Side-chain swaps in a nanobody against a DUF4446 protein

The target was a DUF4446 domain-containing protein from the Parcubacteria group: MFSRFQGNQSSKEQTPKELIQQVQKLQEDLANTKKELQKFQQEMKKAITKVGVIRFNPFREIGGDQSFSVALLDESNNGVVITSYYGRDVNRIYAKPIQKGSSEYQLANEETEAVKKAMQETVK

The starting binder was this nanobody: QVQLQQSGGGLVQAGGSLRLSCAASGRTSSTEAMGWFRQAPGKEREFVGGIILGIDYPTYADSVRGRFTISRDDAKATVYLQMNSLKPEDTAVYYCATNSSLSGVDDPDRYGIWGQGTQVTVSS

Predicted starting complex, target first:
């Protein structure tokens, strides 16, 4: 924020003490803005910024690639892989947590490929 | 390395029942799907039924639906095919197979690890 210049001073209203107070106010505003920026930067590290999608058919008789695995990851490759399984009689949706690009749960090939695609996404 | 050992099978009268077993040994962490296939003399290998192990979702070929049931015992790393109301047309060598993919459960070309085969003969 640019300081407001007061033109045509009626003498002596702008003392060294008043200028020091203005500088102190600007210093406080800058410190608060830096704190807010740091908070926003920390929040953005946890945002989902990388997405990978794999579509597949569980069965040859059911065409159209209606099943999928989608990985949703943050910058540290933490997040989730979600699989929607479209079968003959029932549809199922389930999720497996991802930590640093891997999981403590066994991943199917399609789930691994979704995670790999998400991790290949770069910020430019 | 996963190895599959099949058991069960044999000769039974039409209308009878048999239960086939497929026991996995070695590292089973790469197994997401188990398929059952059969091959009659002079015919191509056909899909009988399969199960996605992670979601406990079985499916069946139309020719066996309502008569065959897939179940599992995770403690024994074993999948079963319960065959009821057997017909002479069910006579075949039955194979189990595994895959780490969620796609192509009914496609024998998608399976890399196969059991040795079990003869089932249904007399009229």
């Amino acid at each position: 924020m640019f300081s407001r210049f007061q033109g045509n001073q009626s003498s002596k209203e702008q003392t060294p003490k008043e200028l020091i107070q203005q500088v102190q106010k600007l210093q406080e505003d800058l410190a608060n803005t830096k704190k807010e920026l740091q908070k926003f930067q920390q929040e953005m590290k946890k945002a989902i910024t990388k997405v990978g999608v794999i579509r597949f058919n569980p069965f040859r008789e059911i065409g159209g690639d209606q099943s999928f695995s989608v990985a949703l990851l943050d910058e540290s490759n933490n997040g989730v892989v979600i699989t929607s399984y479209y079968g003959r009689d029932v549809n199922r949706i389930y999720a497996k947590p991802i930590q640093k690009g891997s999981s403590e749960y066994q991943l199917a090939n399609e789930e691994t490929e979704a995670v790999k695609k998400a991790m290949q996404e770069t910020v430019k | 390395q996963v190895q599959l050992q099949q058991s069960g099978g044999g000769l039974v009268q039409a209308g009878g029942s048999l239960r086939l077993s497929c026991a996995a040994s070695g590292r089973t962490s790469s197994t997401e799907a188990m398929g059952w296939f059969r091959q009659a003399p002079g015919k191509e290998r056909e899909f009988v039924g399969g199960i996605i192990l992670g979601i406990d979702y079985p499916t069946y070929a139309d020719s066996v639906r309502g008569r065959f049931t897939i179940s599992r015992d995770d403690a024994k790393a074993t999948v079963y095919l319960q065959m009821n109301s057997l017909k002479p047309e069910d006579t075949a060598v039955y194979y189990c197979a595994t895959n780490s993919s969620l796609s192509g459960v009914d496609d024998p070309d998608r399976y890399g690890i196969w059991g040795q085969g079990t003869q089932v003969t249904v007399s009229s």

The site spanned strands, loops and helices. The nanobody's CDR3 lay against target F56 to R60 and A108 to E110, CDR2 covered target Y85, V90, R92 and Y94, and CDR1 reached target Q106.

Every structure and binding verdict here came from a prediction of the interface, not a measurement. Numbering is sequential along each chain, and residues belong to the binder unless marked as the target's. Each variant was built on the best design so far, the reference.

1. With S30K, I52V and S101P, computed binding went down sharply. No reliable pose emerged, so we have only the old contacts to go on. I52 had rested on target Y85, and S101 had hydrogen-bonded to target E110. Proline lacks that hydroxyl and restricts the backbone, so it may have distorted CDR3, though the other swaps could also have hurt.

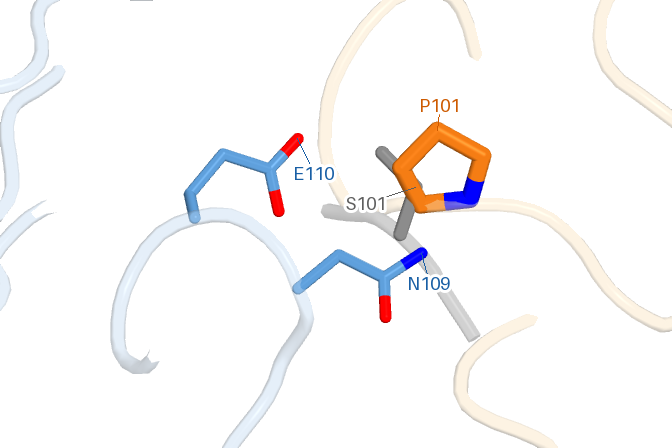
S101P beside target N109 and E110, with the old side chain gray, the new one orange and target residues blue. In every panel, a dashed line is a polar contact in that particular model; only those that persist from model to model count as bonds in the text.

2. L102R, G104L and D107N came out far behind in the prediction, with no trustworthy placement. L102 had nestled against target F56 and A108, G104 had paired backbones with target N57 and P58, and D107 had formed a salt bridge with target R60. Burying a charge, crowding the loop or removing the acid could each explain the loss.

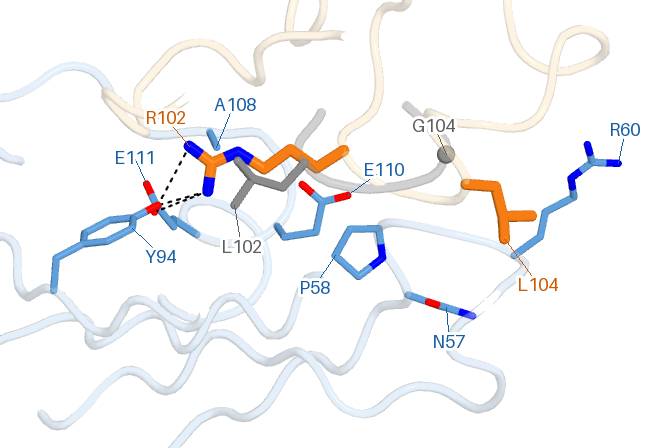
L102R and G104L among target N57, P58, R60, A108 and E110.

3. The variant with T59I, D106S and P108Q was expected to be a weaker binder. D106 had held target R60 through hydrogen bonds and a salt bridge, whereas the short, neutral serine only grazed it. I59 still met target F59, and Q108 found no lasting partner. Y57 also lost its hold on target Y85, G87 and D89, suggesting a disturbance beyond CDR3.

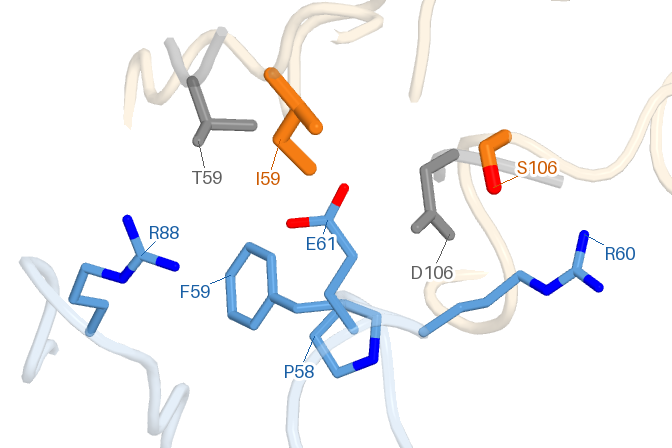
D106S and T59I near target F59, R60 and E61.

4. S30N and I55M left computed binding about level, and the reference stayed. Position 30 only brushed target Q106 with either residue. The flexible methionine kept isoleucine's contacts with target R92 and Y94 and added target Y85, without evident benefit.

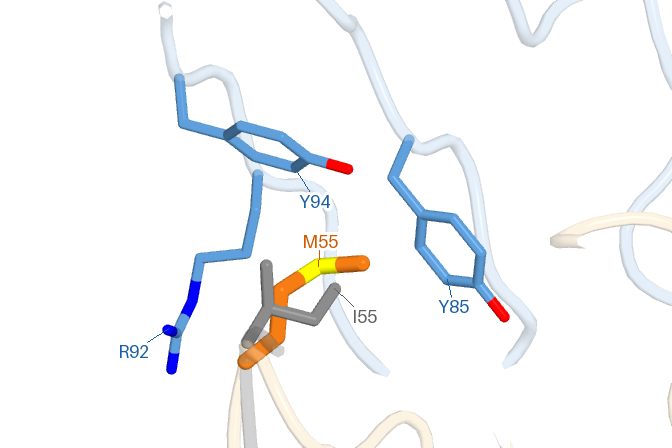
I55M with target Y85, R92 and Y94.

5. Y57R, V105F and P108E roughly tied with the reference in the prediction and were dropped. Arginine retained target V90 but gave up tyrosine's contacts with target Y85, G87 and D89. T59 and Y60 picked up target D89, perhaps compensating. F105, like valine, bonded to the backbone of target P58 and leaned on target F59, while E108 engaged nothing consistently.

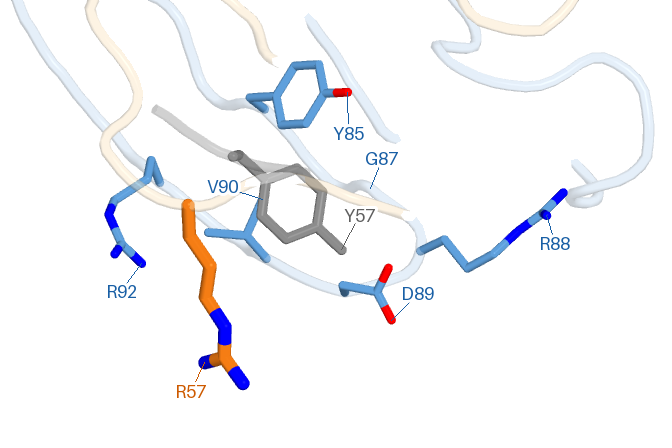
Y57R beside target Y85, D89, V90 and R92.

6. After S29G and S103G, expected binding was essentially unchanged, and neither was kept. The backbone hydrogen bonds, to target Q106 and E110 respectively, survived, as they needed no side chain. Target E110 lost its bonds to the hydroxyls of S103 and S101, but S101 switched to target N109 and S30 bonded to target Q106, possibly offsetting that.

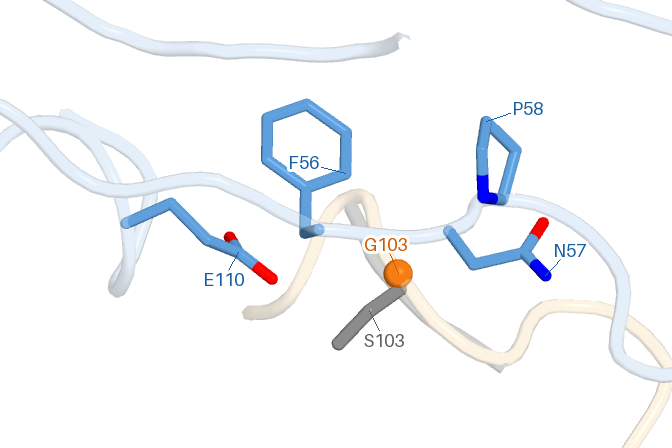
S103G near target F56, N57, P58 and E110.

7. T31S, E32Q and Y57F made little difference to computed binding and were set aside. Position 31 remained marginal, and Q32 added target L107 to its contact with target A108. Phenylalanine, lacking a hydroxyl, lost the bond to target D89 and lay against target V90 and R92. That bond therefore seemed dispensable.

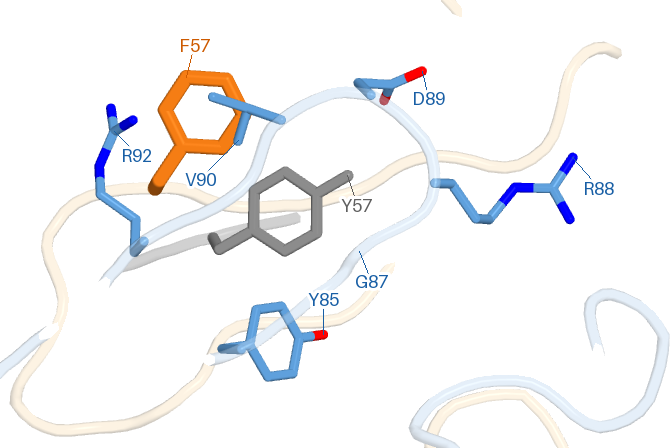
Y57F with target Y85, D89, V90 and R92.

8. E32D, D107K and P108S gave what was expected to be a much weaker binder, with no dependable pose. E32 had contacted target A108, and P108 had skimmed target R60. The likeliest culprit was lysine, which put a positive charge where D107 had paired with that arginine, but it was not tested alone.

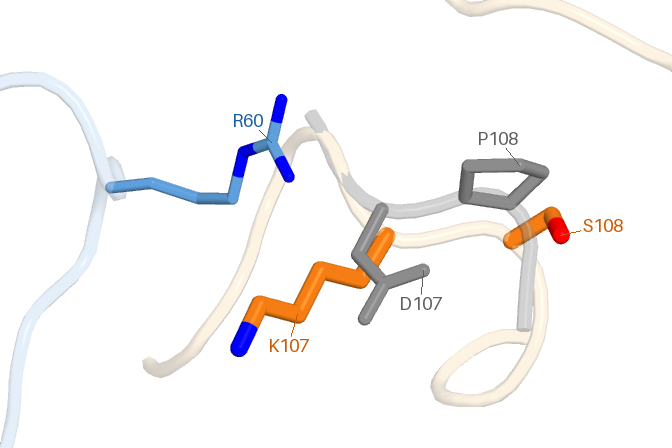
D107K and P108S beside target R60.

9. Y57R and S101A came out ahead in the prediction, and this variant became the reference. Alanine exchanged serine's hydrogen bond to target E110 for packing against target N109, and L102 gained target E111. R57 kept only target V90 of tyrosine's partners and sat near the like charge of target R92. Since Y57R had also appeared in the level variant 5, alanine was the more plausible contributor, though unproven.

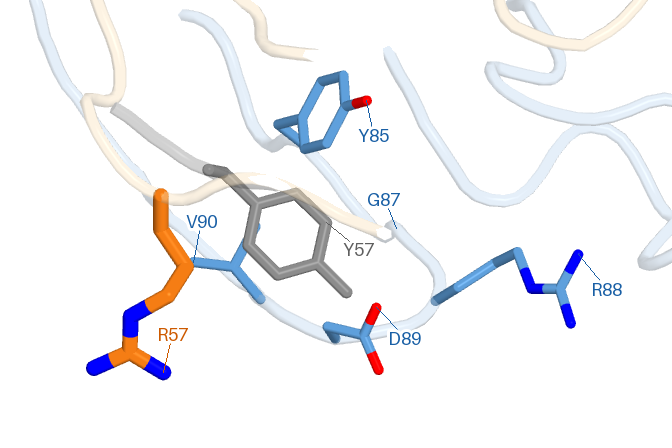
Y57R near target Y85, R88, D89 and V90.

10. L102R, S103I, G104N and P108Q sent computed binding far down, and the nanobody could not be placed reliably. L102 and S103 had both touched target F56 and bonded to target E110, while G104 had followed the target backbone. As in variant 2, charge and bulk probably did not suit this closely fitted stretch.

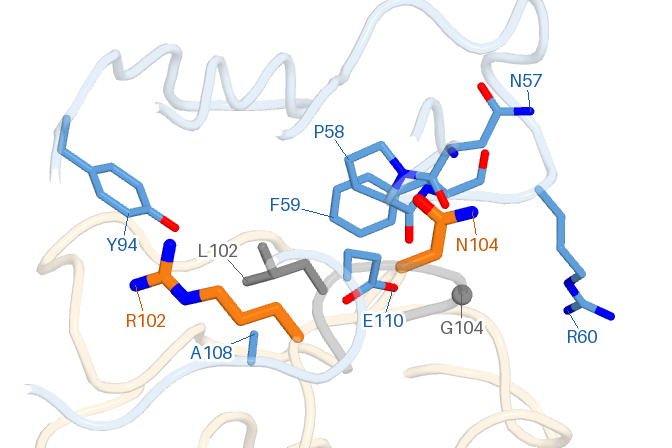
L102R and G104N laid onto the earlier design's pose, near target N57, P58, A108 and E110.

11. With S30N, E32Q, G54L and I55M, computed binding went up, and all four were carried forward. N30 now hydrogen-bonded to the backbone of target L107. Q32 stayed on target A108 but lost glutamate's bond to target Q106. Where glycine had offered no side chain, L54 covered target Y94, while M55 left that ring and kept target Y85, V90 and R92. Leucine was the only previously untried swap, but the four may have worked together.

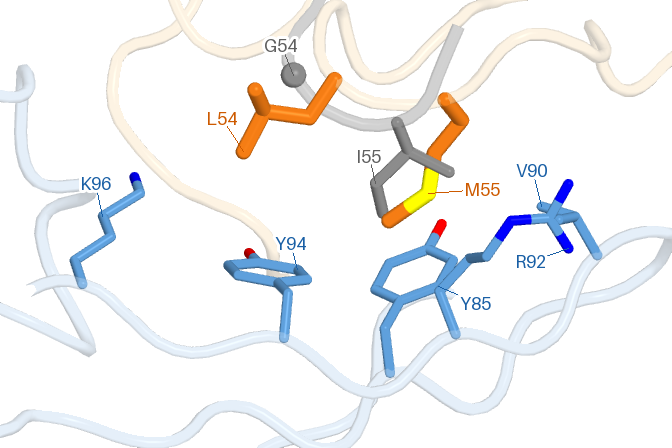
I55M and G54L with target Y85, V90, R92 and Y94.

12. The reversions N30S, M55I and A101S fell behind in the prediction. Serine at 30 lost the bond to target L107, plausibly because it was too short. I55 touched the same residues as methionine, and S101 regained target E110 while still contacting target N109. At least one of the replaced residues apparently helped, with position 30 offering the clearest explanation.

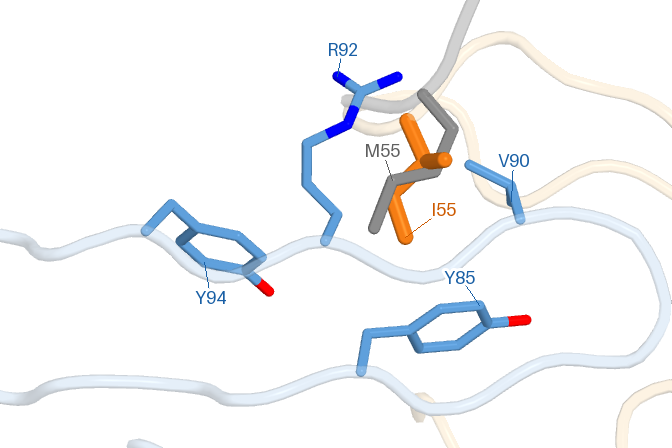
M55I beside target Y85, V90, R92 and Y94.

13. D106M and D107Y lowered computed binding. Methionine still lay on target F59 and tyrosine on target R60, but both salt bridges to that arginine vanished, along with D106's hydrogen bonds. Packing alone seemed a poor substitute for acids beside a positive charge.

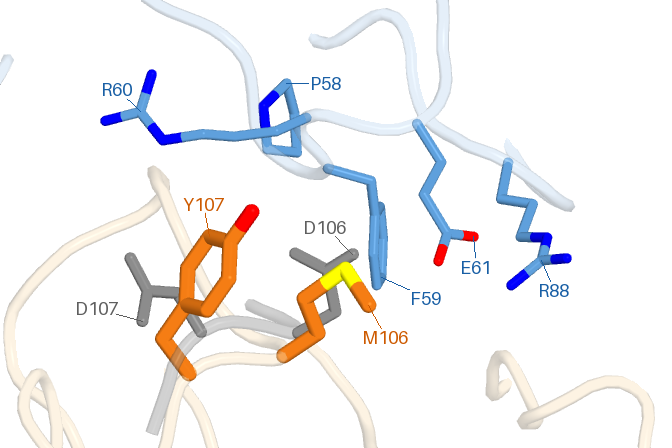
D106M and D107Y near target F59, R60 and E61.

14. T28S, T31L, Q32R and D56Q finished far behind the reference in the prediction. Positions 28, 31 and 56 had little or no contact before or after. R32 spread across target Q106 to A108 and bonded to the backbone of target L107, while N30 lost its own bond there. Arginine may have displaced N30, but the contacts did not explain so large a drop.

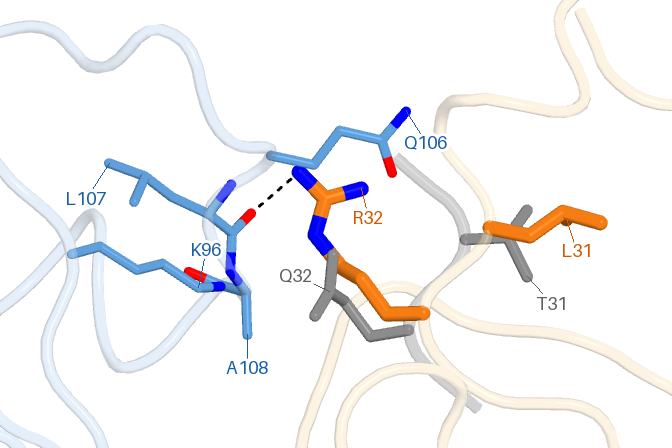
Q32R and T31L with target K96, Q106, L107 and A108.

15. The variant with S29F, N99S and V105I was expected to be a stronger binder and became the reference. Position 29 still only grazed target Q106, and 99 had no stable target partner. I105 kept valine's contacts with target P58 and F59, perhaps filling the space better with its extra carbon. D106 traded its salt bridge with target R60 for a bond to the backbone of target E61. No single swap clearly accounted for the gain.

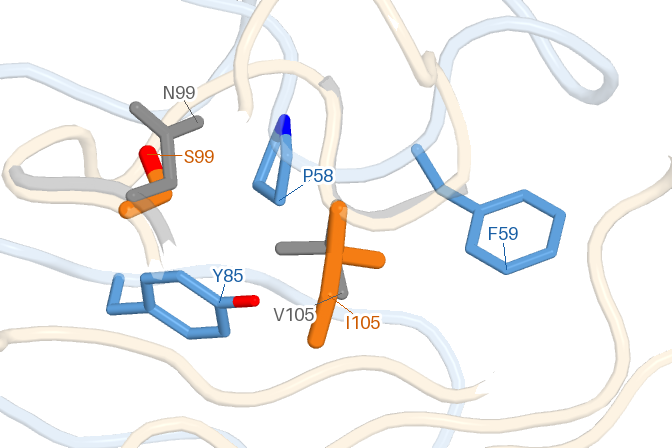
V105I and N99S with target P58, F59 and Y85.

16. With D56R and G104N, computed binding went down. D56 had by now formed a salt bridge with target R92, which arginine could not replace. N104 preserved glycine's backbone bonds and touched target R60, but L102 lost target Y85, and D106 returned from target E61 to its salt bridge with target R60. Either the charge reversal or a nudge to CDR3 could have been responsible.

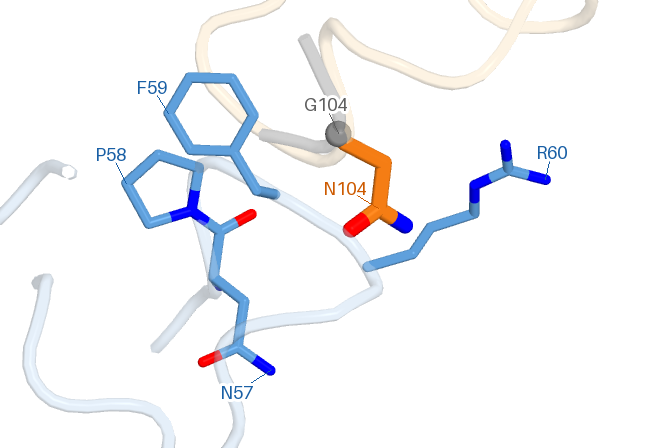
G104N beside target N57, P58, F59 and R60.

The best design was variant 15, far ahead of the start in the prediction. It carried S29F, S30N, E32Q, G54L, I55M, Y57R, N99S, S101A and V105I.

Its sequence was: QVQLQQSGGGLVQAGGSLRLSCAASGRTFNTQAMGWFRQAPGKEREFVGGIILLMDRPTYADSVRGRFTISRDDAKATVYLQMNSLKPEDTAVYYCATSSALSGIDDPDRYGIWGQGTQVTVSS

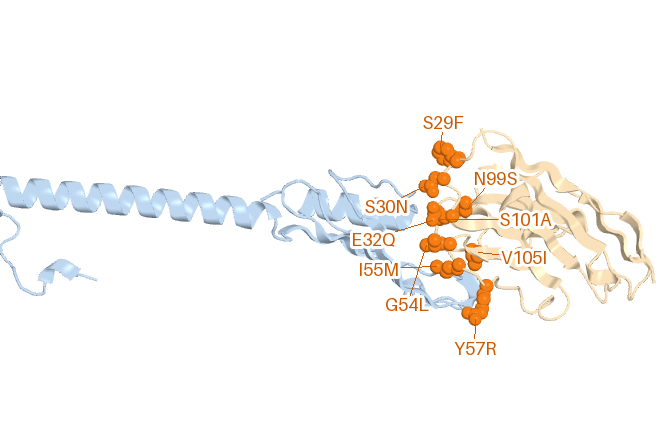
The final complex, with the target pale blue, the binder pale orange and side chains that differ from the start as orange spheres.

So what did this target want? Swaps always came in groups, so the answer is an inference. In CDR3, the predictions favored S100 and a small residue at 101 against target N109, leucine at 102 on target F56 and A108, and glycine at 104 along the target backbone. They also favored a hydrophobic side chain at 105 on target F59, with acids at 106 and 107 beside target R60.

Elsewhere they favored nonpolar residues at 52, 54 and 55 over target Y85, V90 and Y94, an acid at 56 near target R92, and asparagine at 30 reaching target L107. Position 57 tolerated aromatic or basic side chains. The changes to avoid, each seen only in variants predicted to bind more weakly, were proline at 101, arginine at 32 or 102, added bulk at 104, and loss of the acids facing target R60.